The target was Glutaredoxin 1.

Target sequence: MDATIYTKENCVFCTRAKAVLEPYNPKILKLDEDFNREQFFEVFPTAKTFPQIIINGEKIGGFTELEQWMAFNKPDDSF

Starting antibody Fv (heavy chain, HC; light chain, LC; each numbered sequentially): VH: EVQLLESGGGLVQPGGSLRLSCAASGFTLSSYSMAWVRQAPGKGLEWVSLLTRIGGHTYYADSVKGRFTISRDNSKNTLFLQMNRLRVEDTAVYFCVREPLTYPGAFDLWGRGTLVTVSS VL: DIQMTQSPSTLSASVGDRVTMTCRASQTVDDHLAWYQQKPGKAPKLLIYQASSLQSGIPSRFSGSGSGTEFTLTISSLQPDDVATYYCQQSDSSYTFGLGTKVEIK

Computed backbone of the complex, before any changes:
């Protein structure tokens, strides 16, 4: 699985998204370090919140959509 | 009917321990992220802890980190809060709460609460 | 740490009045804001999520607005059943509740 997370500082849902995707060694990009807001809106023209997640080249949305995607595609979560 | 029912509250001395239980009925507890929120008598609300539905990750407020442990037993459809090294300022009604799937960060289902009193 | 400031702390109004209360965050929380109603001796009840979305089963006289740092809860026509304390809560950076606005009938 090839996963990328667009994040910002002090973001609960960014922290939770990183934790969910940690077993898959995601690429983590951080606002004002790896991209700016103008670049963010070019990739995600309708996004209003962080994080934003790309899996296997597809934009899946924010944290809510990540949890739904994981539940549907990875139902065998152990913990 | 969908509900949460807390138990295990009571009177305990400072430095003591207590374990709260929250029985879920009408839904599968492990399908949701679950949390504890507390309210000191006559005061506002304070988030305490969260257990995530995916990965079972745990998060804690700074005021309880290292002293409290959130957990669940899926076979009993029950959430727990282990509270160690209790302090007078931990005195509160403790609510078990559910985070909805479609709008995480809010809590759409609340139990009745269980009172914890820490007093010598 | 995000501070959530609610005002007024107490609001007194007549049945049928339009009442408005505010919630201010010390930094942007985007739309990660919820409103709760709590009556004495009861658990809070979710009214509004994502700043402006009405929770299922909540009367349409309740509405939320705002984004970023300033948020408003409005009751279009105050009813006796609306006597309660109202809390805002942000979830952008941790989970922080305001101190509440107590609504009373004159």
């Amino acid at each position: 699985m090839d996963a990328t997370i667009y994040t910002k500082e002090n973001c609960v849902f960014c922290t939770r998204a990183k934790a969910v995707l940690e077993p898959y060694n995601p690429k983590i990009l951080k606002l004002d370090e790896d991209f700016n807001r103008e670049q963010f809106f070019e990739v995600f023209p309708t996004a209003k919140t962080f994080p934003q997640i790309i899996i296997n080249g597809e934009k899946i949305g924010g944290f809510t959509e990540l949890e739904q995607w994981m539940a549907f595609n990875k139902p065998d979560d152990s913990f | 009917e969908v509900q949460l029912l807390e138990s295990g509250g009571g009177l305990v001395q400072p430095g003591g321990s207590l374990r709260l239980s929250c029985a879920a009925s009408g839904f599968t507890l492990s399908s949701y992220s679950m949390a504890w929120v507390r309210q000191a008598p006559g005061k506002g609300l304070e988030w305490v802890s969260l257990l995530t539905r995916i990965g079972g990750h745990t998060y804690y407020a700074d005021s309880v980190k290292g002293r409290f442990t959130i957990s669940r037993d899926n076979s009993k459809n029950t959430l727990f809060l282990q509270m160690n090294r209790l302090r007078v300022e931990d005195t509160a009604v403790y609510f078990c709460v559910r985070e909805p799937l479609t709008y995480p960060g809010a809590f759409d289902l609340w139990g009745r609460g269980t009172l914890v009193t820490v007093s010598s | 740490d995000i501070q959530m400031t609610q005002s007024p702390s107490t609001l007194s109004a007549s049945v049928g009045d339009r009442v408005t209360m505010t919630c201010r965050a010390s930094q942007t929380v985007d739309d990660h804001l919820a409103w709760y109603q709590q009556k004495p001796g009861k658990a809070p009840k979710l009214l509004i999520y994502q700043a402006s979305s009405l929770q299922s089963g909540i009367p349409s006289r309740f509405s939320g607005s705002g984004s970023g740092t300033e948020f408003t809860l409005t009751i279009s026509s105050l009813q006796p059943d609306d006597v309660a304390t109202y809390y805002c809560q942000q979830s952008d950076s941790s989970y922080t509740f305001g101190l509440g606005t107590k609504v009373e009938i004159k």

All structures and binding effects described here are computational estimates and would need to be confirmed by experiment.

The first variant, LC Y95→K, was predicted to bind far more weakly than the starting design. The tyrosine, in CDR-L3, had packed against target V12 and hydrogen-bonded to target R16. Lysine kept neither interaction and placed a positive charge beside the arginine, which probably explained the loss. New contacts from HC R53 and HC R72 to the target's C-terminal F79 did not compensate.

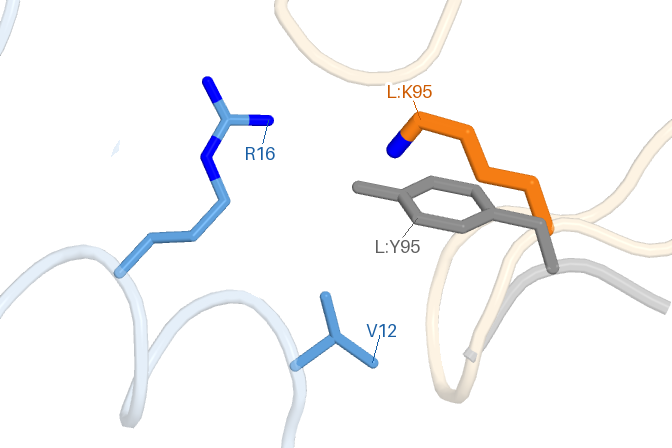
LC Y95→K beside target V12 and R16, with the old side chain in gray, the new one in orange and target residues in blue. In every panel, a dashed line is a polar contact in that particular model; only those that persist from model to model count as bonds in the text.

Predicted binding was preserved under HC T52→E. This CDR-H2 threonine had only grazed target R16, whereas glutamate formed a salt bridge with it and packed against target V20. The new carboxylate also lay near target E67, and repulsion there may have offset the gains. The starting design remained the current lead.

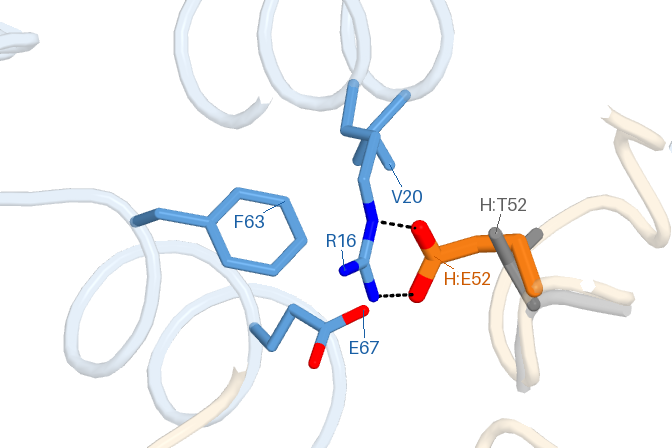
HC T52→E with target R16, V20, F63 and E67.

HC L101→S/LC S94→P greatly weakened predicted binding. The original residues had made only marginal contact, HC L101 in CDR-H3 with target T64 and Q68, and LC S94 in CDR-L3 with target V12. The variant could not be placed on the target with confidence, so its contacts offered no explanation. Either substitution might have disturbed the shape of its loop.

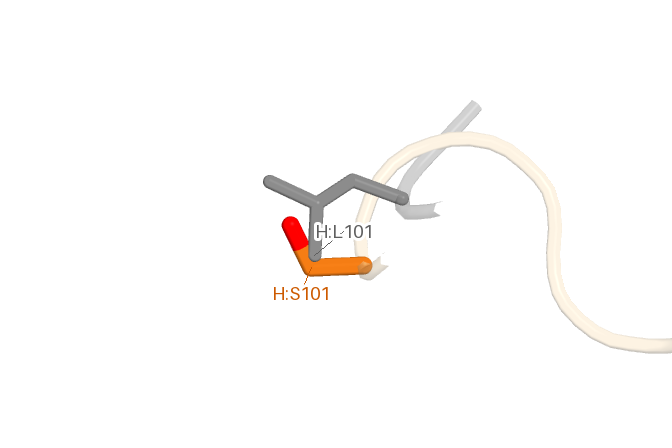
HC L101→S, with no target residue near enough to be shown.

For HC I54→S/LC D31→R, modelled binding was weaker than that of the current lead. The CDR-H2 isoleucine had rested on V20 and E67, both in target helices. The smaller, polar serine scarcely reached them, and neighboring HC R53 also stopped packing on target E67. In CDR-L1, a faint contact with target T49 gave way to an arginine with no stable partner. Lost packing was a plausible cause, although the substitutions were not tested separately.

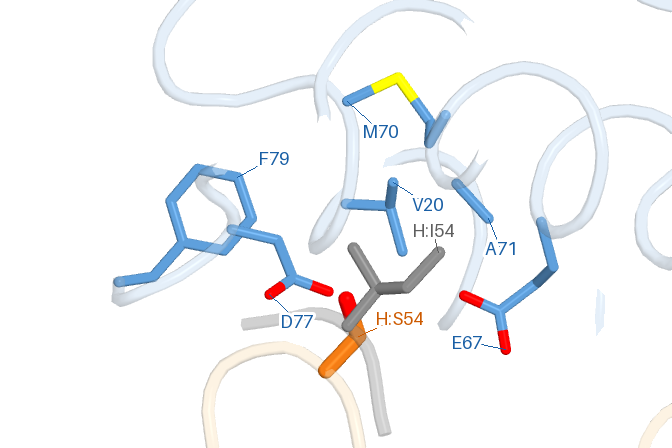
HC I54→S with nearby target residues, including V20, E67 and M70.

Binding was predicted to be impaired under HC I54→L/HC P104→D. Leucine retained the contacts with target V20 and E67 and also reached target M70. In CDR-H3, the proline had packed against target F13, F63 and T64; aspartate still met both phenylalanines and hydrogen-bonded to the threonine. The cost of burying a charge against aromatic rings may have outweighed that bond, though a contribution from the leucine could not be excluded.

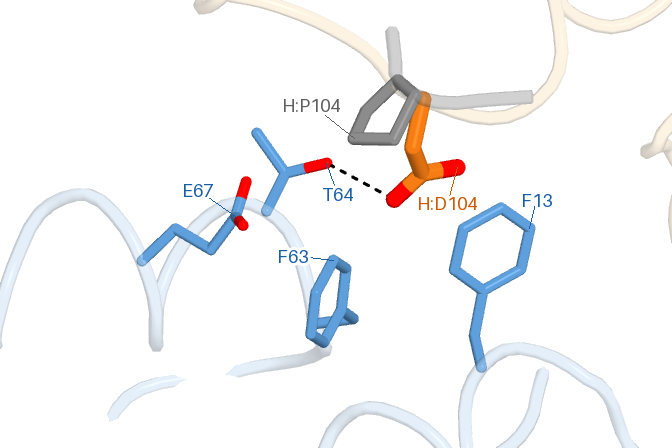
HC P104→D with target F13, F63, T64 and E67.

HC Y59→P/LC S94→V reduced computed binding. The pose shifted, and where the CDR-H2 tyrosine had lain against target T15 and R16, proline packed on target V12. The valine only brushed target N10, V12 and F13. HC T52, HC H57 and HC Y103 gained packing on target R16, T15 and T64, respectively, but HC R53 and HC I54 both lost packing on target E67, and HC R53 lost its hydrogen bond to that residue's backbone. The exchange appeared unfavorable overall.

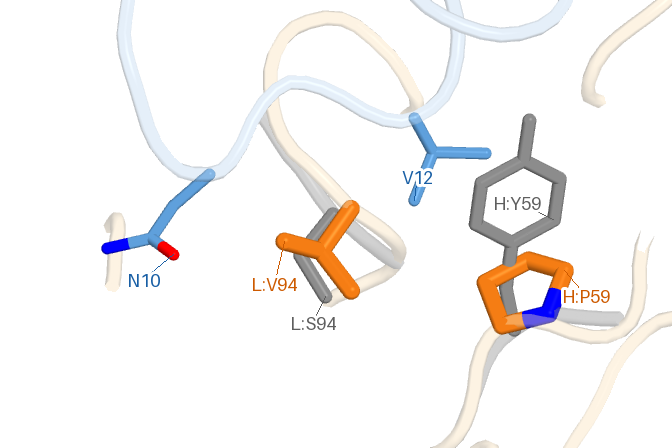
HC Y59→P/LC S94→V with target N10 and V12, the earlier binder superimposed on the new pose.

The HC T52→D variant was predicted to bind more strongly than the current lead. Aspartate replaced the threonine's slight contact with target R16 by a salt bridge. The hydrogen bond from HC S33 to that arginine was lost, and LC D30 gained packing on target T49. Glutamate had formed the same bridge without benefit, and both acids lay near target E67, so charge alone did not explain the gain; the shorter side chain may have fitted the site with less strain. This variant became the current lead.

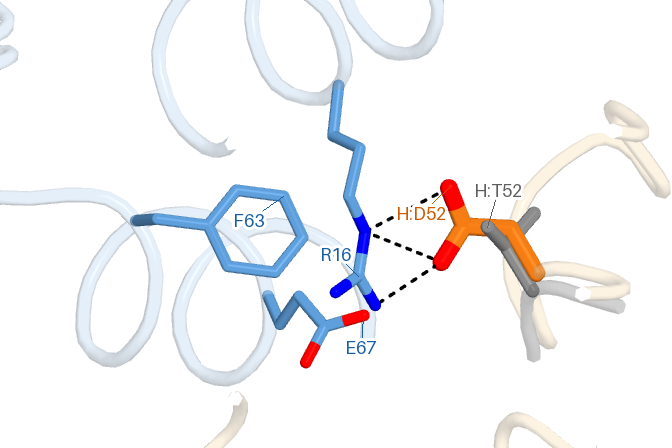
HC T52→D with target R16, F63 and E67.

Under HC I54→R/HC P104→D, predicted binding was impaired. In the current lead, the isoleucine packed on target V20, E67 and M70. Arginine kept the two hydrophobic contacts and formed a salt bridge with target E67. The aspartate, however, gave up the proline's packing and merely grazed target F13. Both variants containing HC D104 had now fared worse, suggesting that the aromatic patch preferred a nonpolar partner, although each also carried a substitution at HC 54.

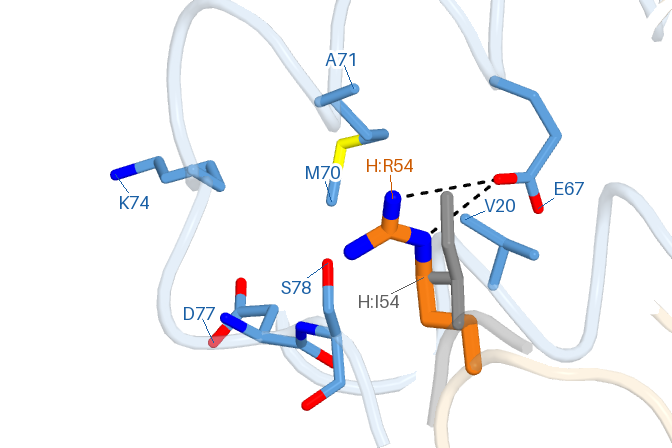
HC I54→R with surrounding target residues, including V20, E67 and M70.

LC D30→E/LC S91→I strengthened predicted binding. In CDR-L1, glutamate maintained the salt bridge with target K8 but lost the packing on target T49. In CDR-L3, serine had hardly reached target V12 and F13, whereas isoleucine packed against the phenylalanine. Better hydrophobic coverage of this ring was a plausible source of the gain, but neither substitution was isolated. Although HC E99 now lay close to the like-charged target E67, the pair was carried forward into the current lead.

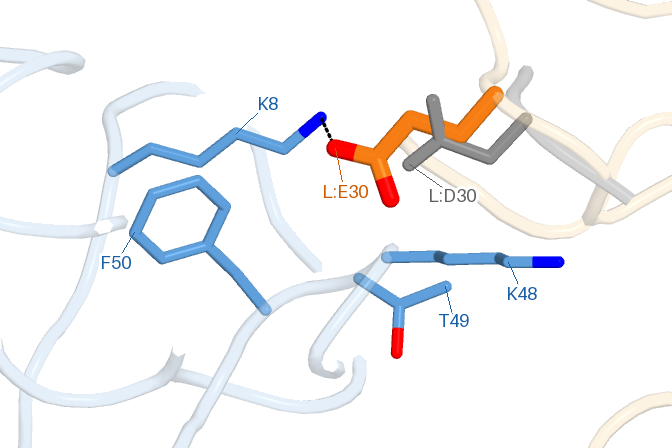
LC D30→E with target K8, K48, T49 and F50.

With HC D52→E/HC G105→P, modelled binding fell far below that of the current lead. Glutamate kept the salt bridge to target R16, remained near target E67 and added packing on target V20. The CDR-H3 glycine had lightly touched target F13 and R16; proline packed on the phenylalanine, but HC P104 and LC I91 both lost their packing on it. The rigid proline may have displaced these neighbors, and giving up the aspartate may have added to the cost.

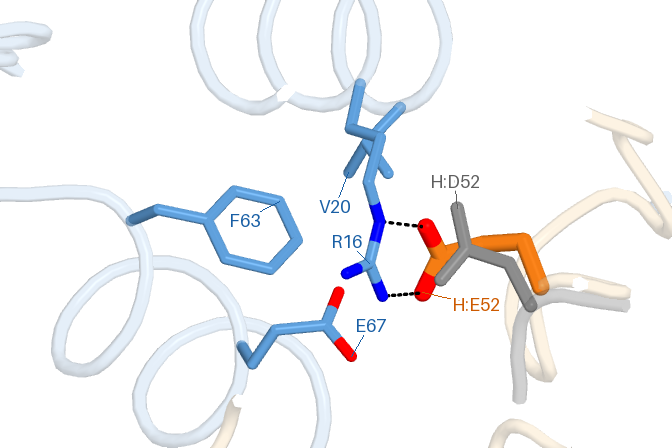
HC D52→E with target R16, V20, F63 and E67.

Predicted binding was maintained under HC Y59→S. The tyrosine had packed against target R16, and serine made no persistent contact with the target. The ring therefore seemed dispensable in this background, perhaps because several other residues already engaged the arginine. The current lead kept the tyrosine.

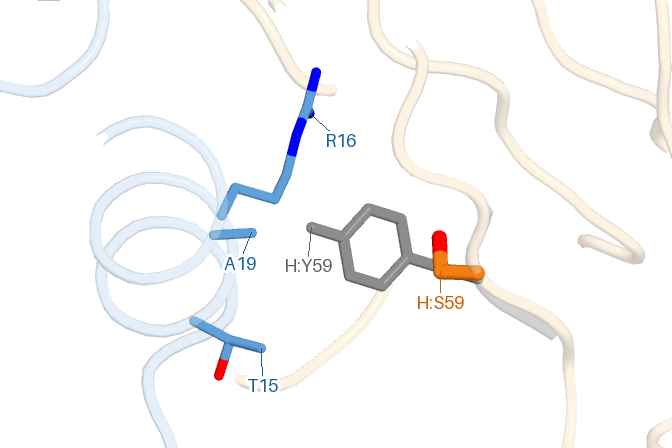
HC Y59→S with target T15, R16 and A19.

LC I91→L left computed binding essentially unchanged. Both side chains packed on target F13, suggesting that the site accepted an aliphatic residue of this size regardless of its branching. Isoleucine was retained.

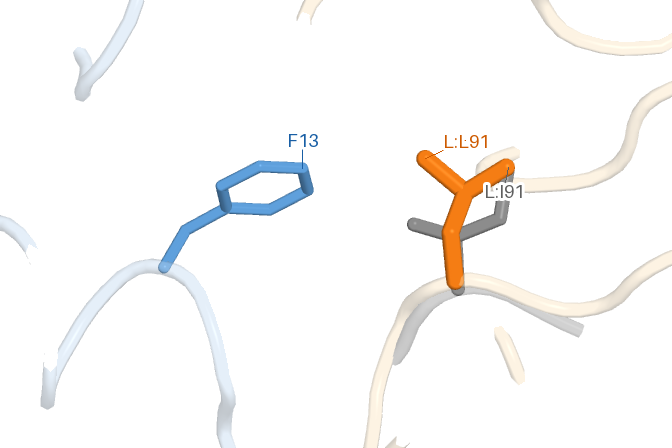
LC I91→L with target F13.

The HC I54→P variant was expected to bind more weakly than the current lead. Proline still packed on target V20 and E67 but no longer reached target M70. Its shorter reach, or its constraint on the CDR-H2 backbone, could have accounted for the decline.

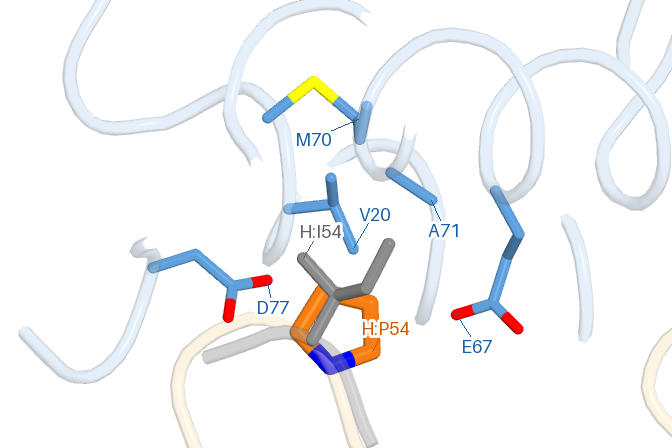
HC I54→P with nearby target residues, including V20, E67 and M70.

Modelled binding was severely impaired under HC D52→E/HC H57→R. Glutamate packed on target R16 and preserved the salt bridge, again close to target E67. The CDR-H2 histidine had both packed on target A19 and hydrogen-bonded to its backbone, whereas arginine kept only the packing. The missing bond and the longer acid may both have contributed.

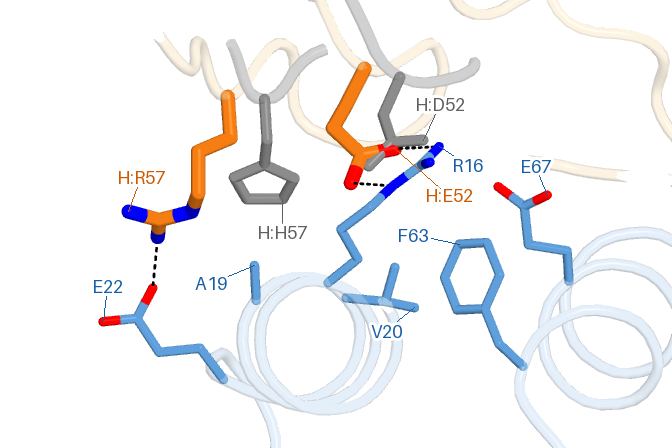
HC D52→E/HC H57→R with surrounding target residues, including R16, A19, V20 and E67.

HC R53→K had no appreciable effect on predicted binding. Lysine preserved this CDR-H2 position's salt bridge with target E67 but not the arginine's packing against it, suggesting that the positive charge mattered more than the shape. The current lead kept the arginine.

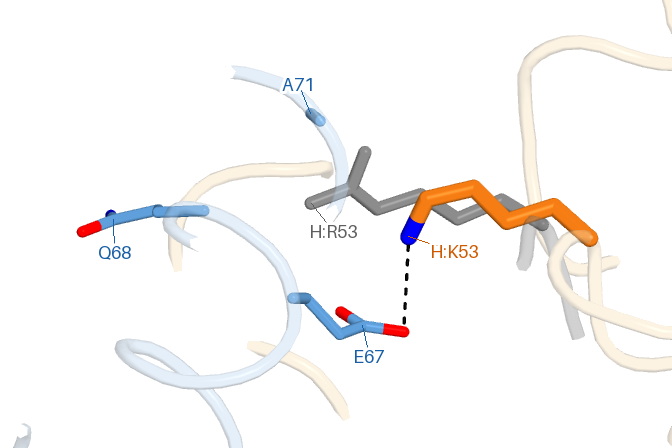
HC R53→K with target E67, Q68 and A71.

For LC H32→L/LC S93→T, predicted binding was stronger than that of the current lead. The CDR-L1 histidine had packed on target F13 and T49, while leucine packed only on the threonine. In CDR-L3, the new threonine packed on target N10 as serine had. These contacts did not explain the improvement, which could not be assigned to either substitution. Both were carried forward.

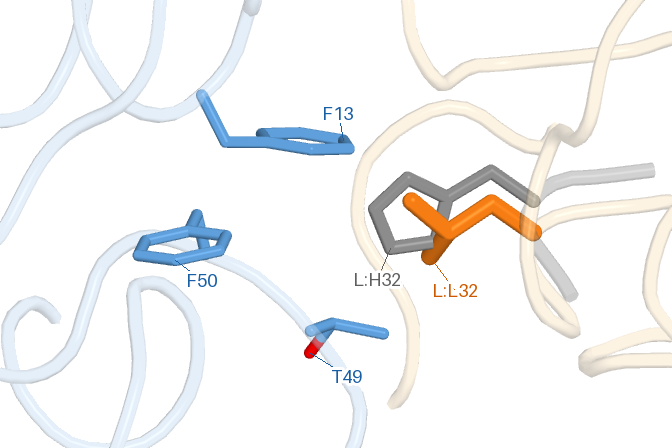
LC H32→L with target F13, T49 and F50.

This variant was the best design overall, combining HC T52→D with LC D30→E/H32→L/S91→I/S93→T. Its interface was modelled with confidence, and it was predicted to bind far more strongly than the starting design.

Final sequence: VH: EVQLLESGGGLVQPGGSLRLSCAASGFTLSSYSMAWVRQAPGKGLEWVSLLDRIGGHTYYADSVKGRFTISRDNSKNTLFLQMNRLRVEDTAVYFCVREPLTYPGAFDLWGRGTLVTVSS VL: DIQMTQSPSTLSASVGDRVTMTCRASQTVEDLLAWYQQKPGKAPKLLIYQASSLQSGIPSRFSGSGSGTEFTLTISSLQPDDVATYYCQQIDTSYTFGLGTKVEIK

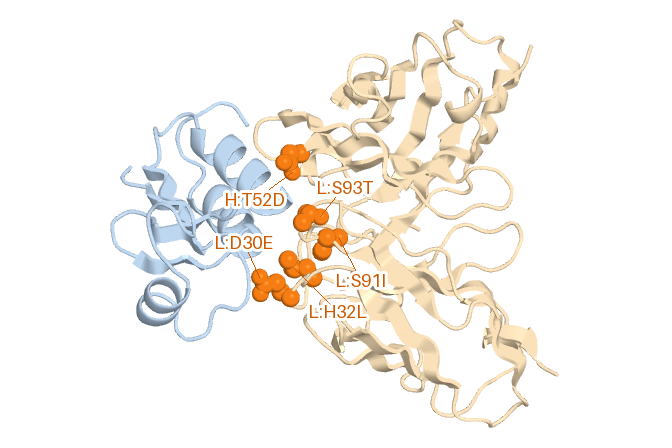
The final complex, with the target in pale blue, the binder in pale orange and side chains that differ from the starting design as orange spheres.

Taken together, the predictions favored a binder that surrounded target R16 with complementary groups: salt bridges from HC D52 and HC E99, packing from HC L50, and a hydrogen bond from LC Y95, which also covered target V12. Aspartate appeared preferable to glutamate at HC 52. The favored designs also paired target E67 with arginine or lysine at HC 53, and target K8 with acids at LC 30 and LC 92.

Around these charges, the models favored nonpolar packing: HC P104 on target F13, F63 and T64, isoleucine or leucine at LC 91 on target F13, and HC I54 across target V20, E67 and M70. The best design also kept HC H57 hydrogen-bonded to the backbone of target A19, and placed LC L32 on target T49 and LC T93 on target N10.

The predictions argued most directly against lysine at LC 95, beside target R16, and proline at HC 54. On the less certain evidence of paired substitutions, they also disfavored aspartate at HC 104, serine at HC 54, arginine at HC 57 and new prolines at HC 59, HC 105 or LC 94.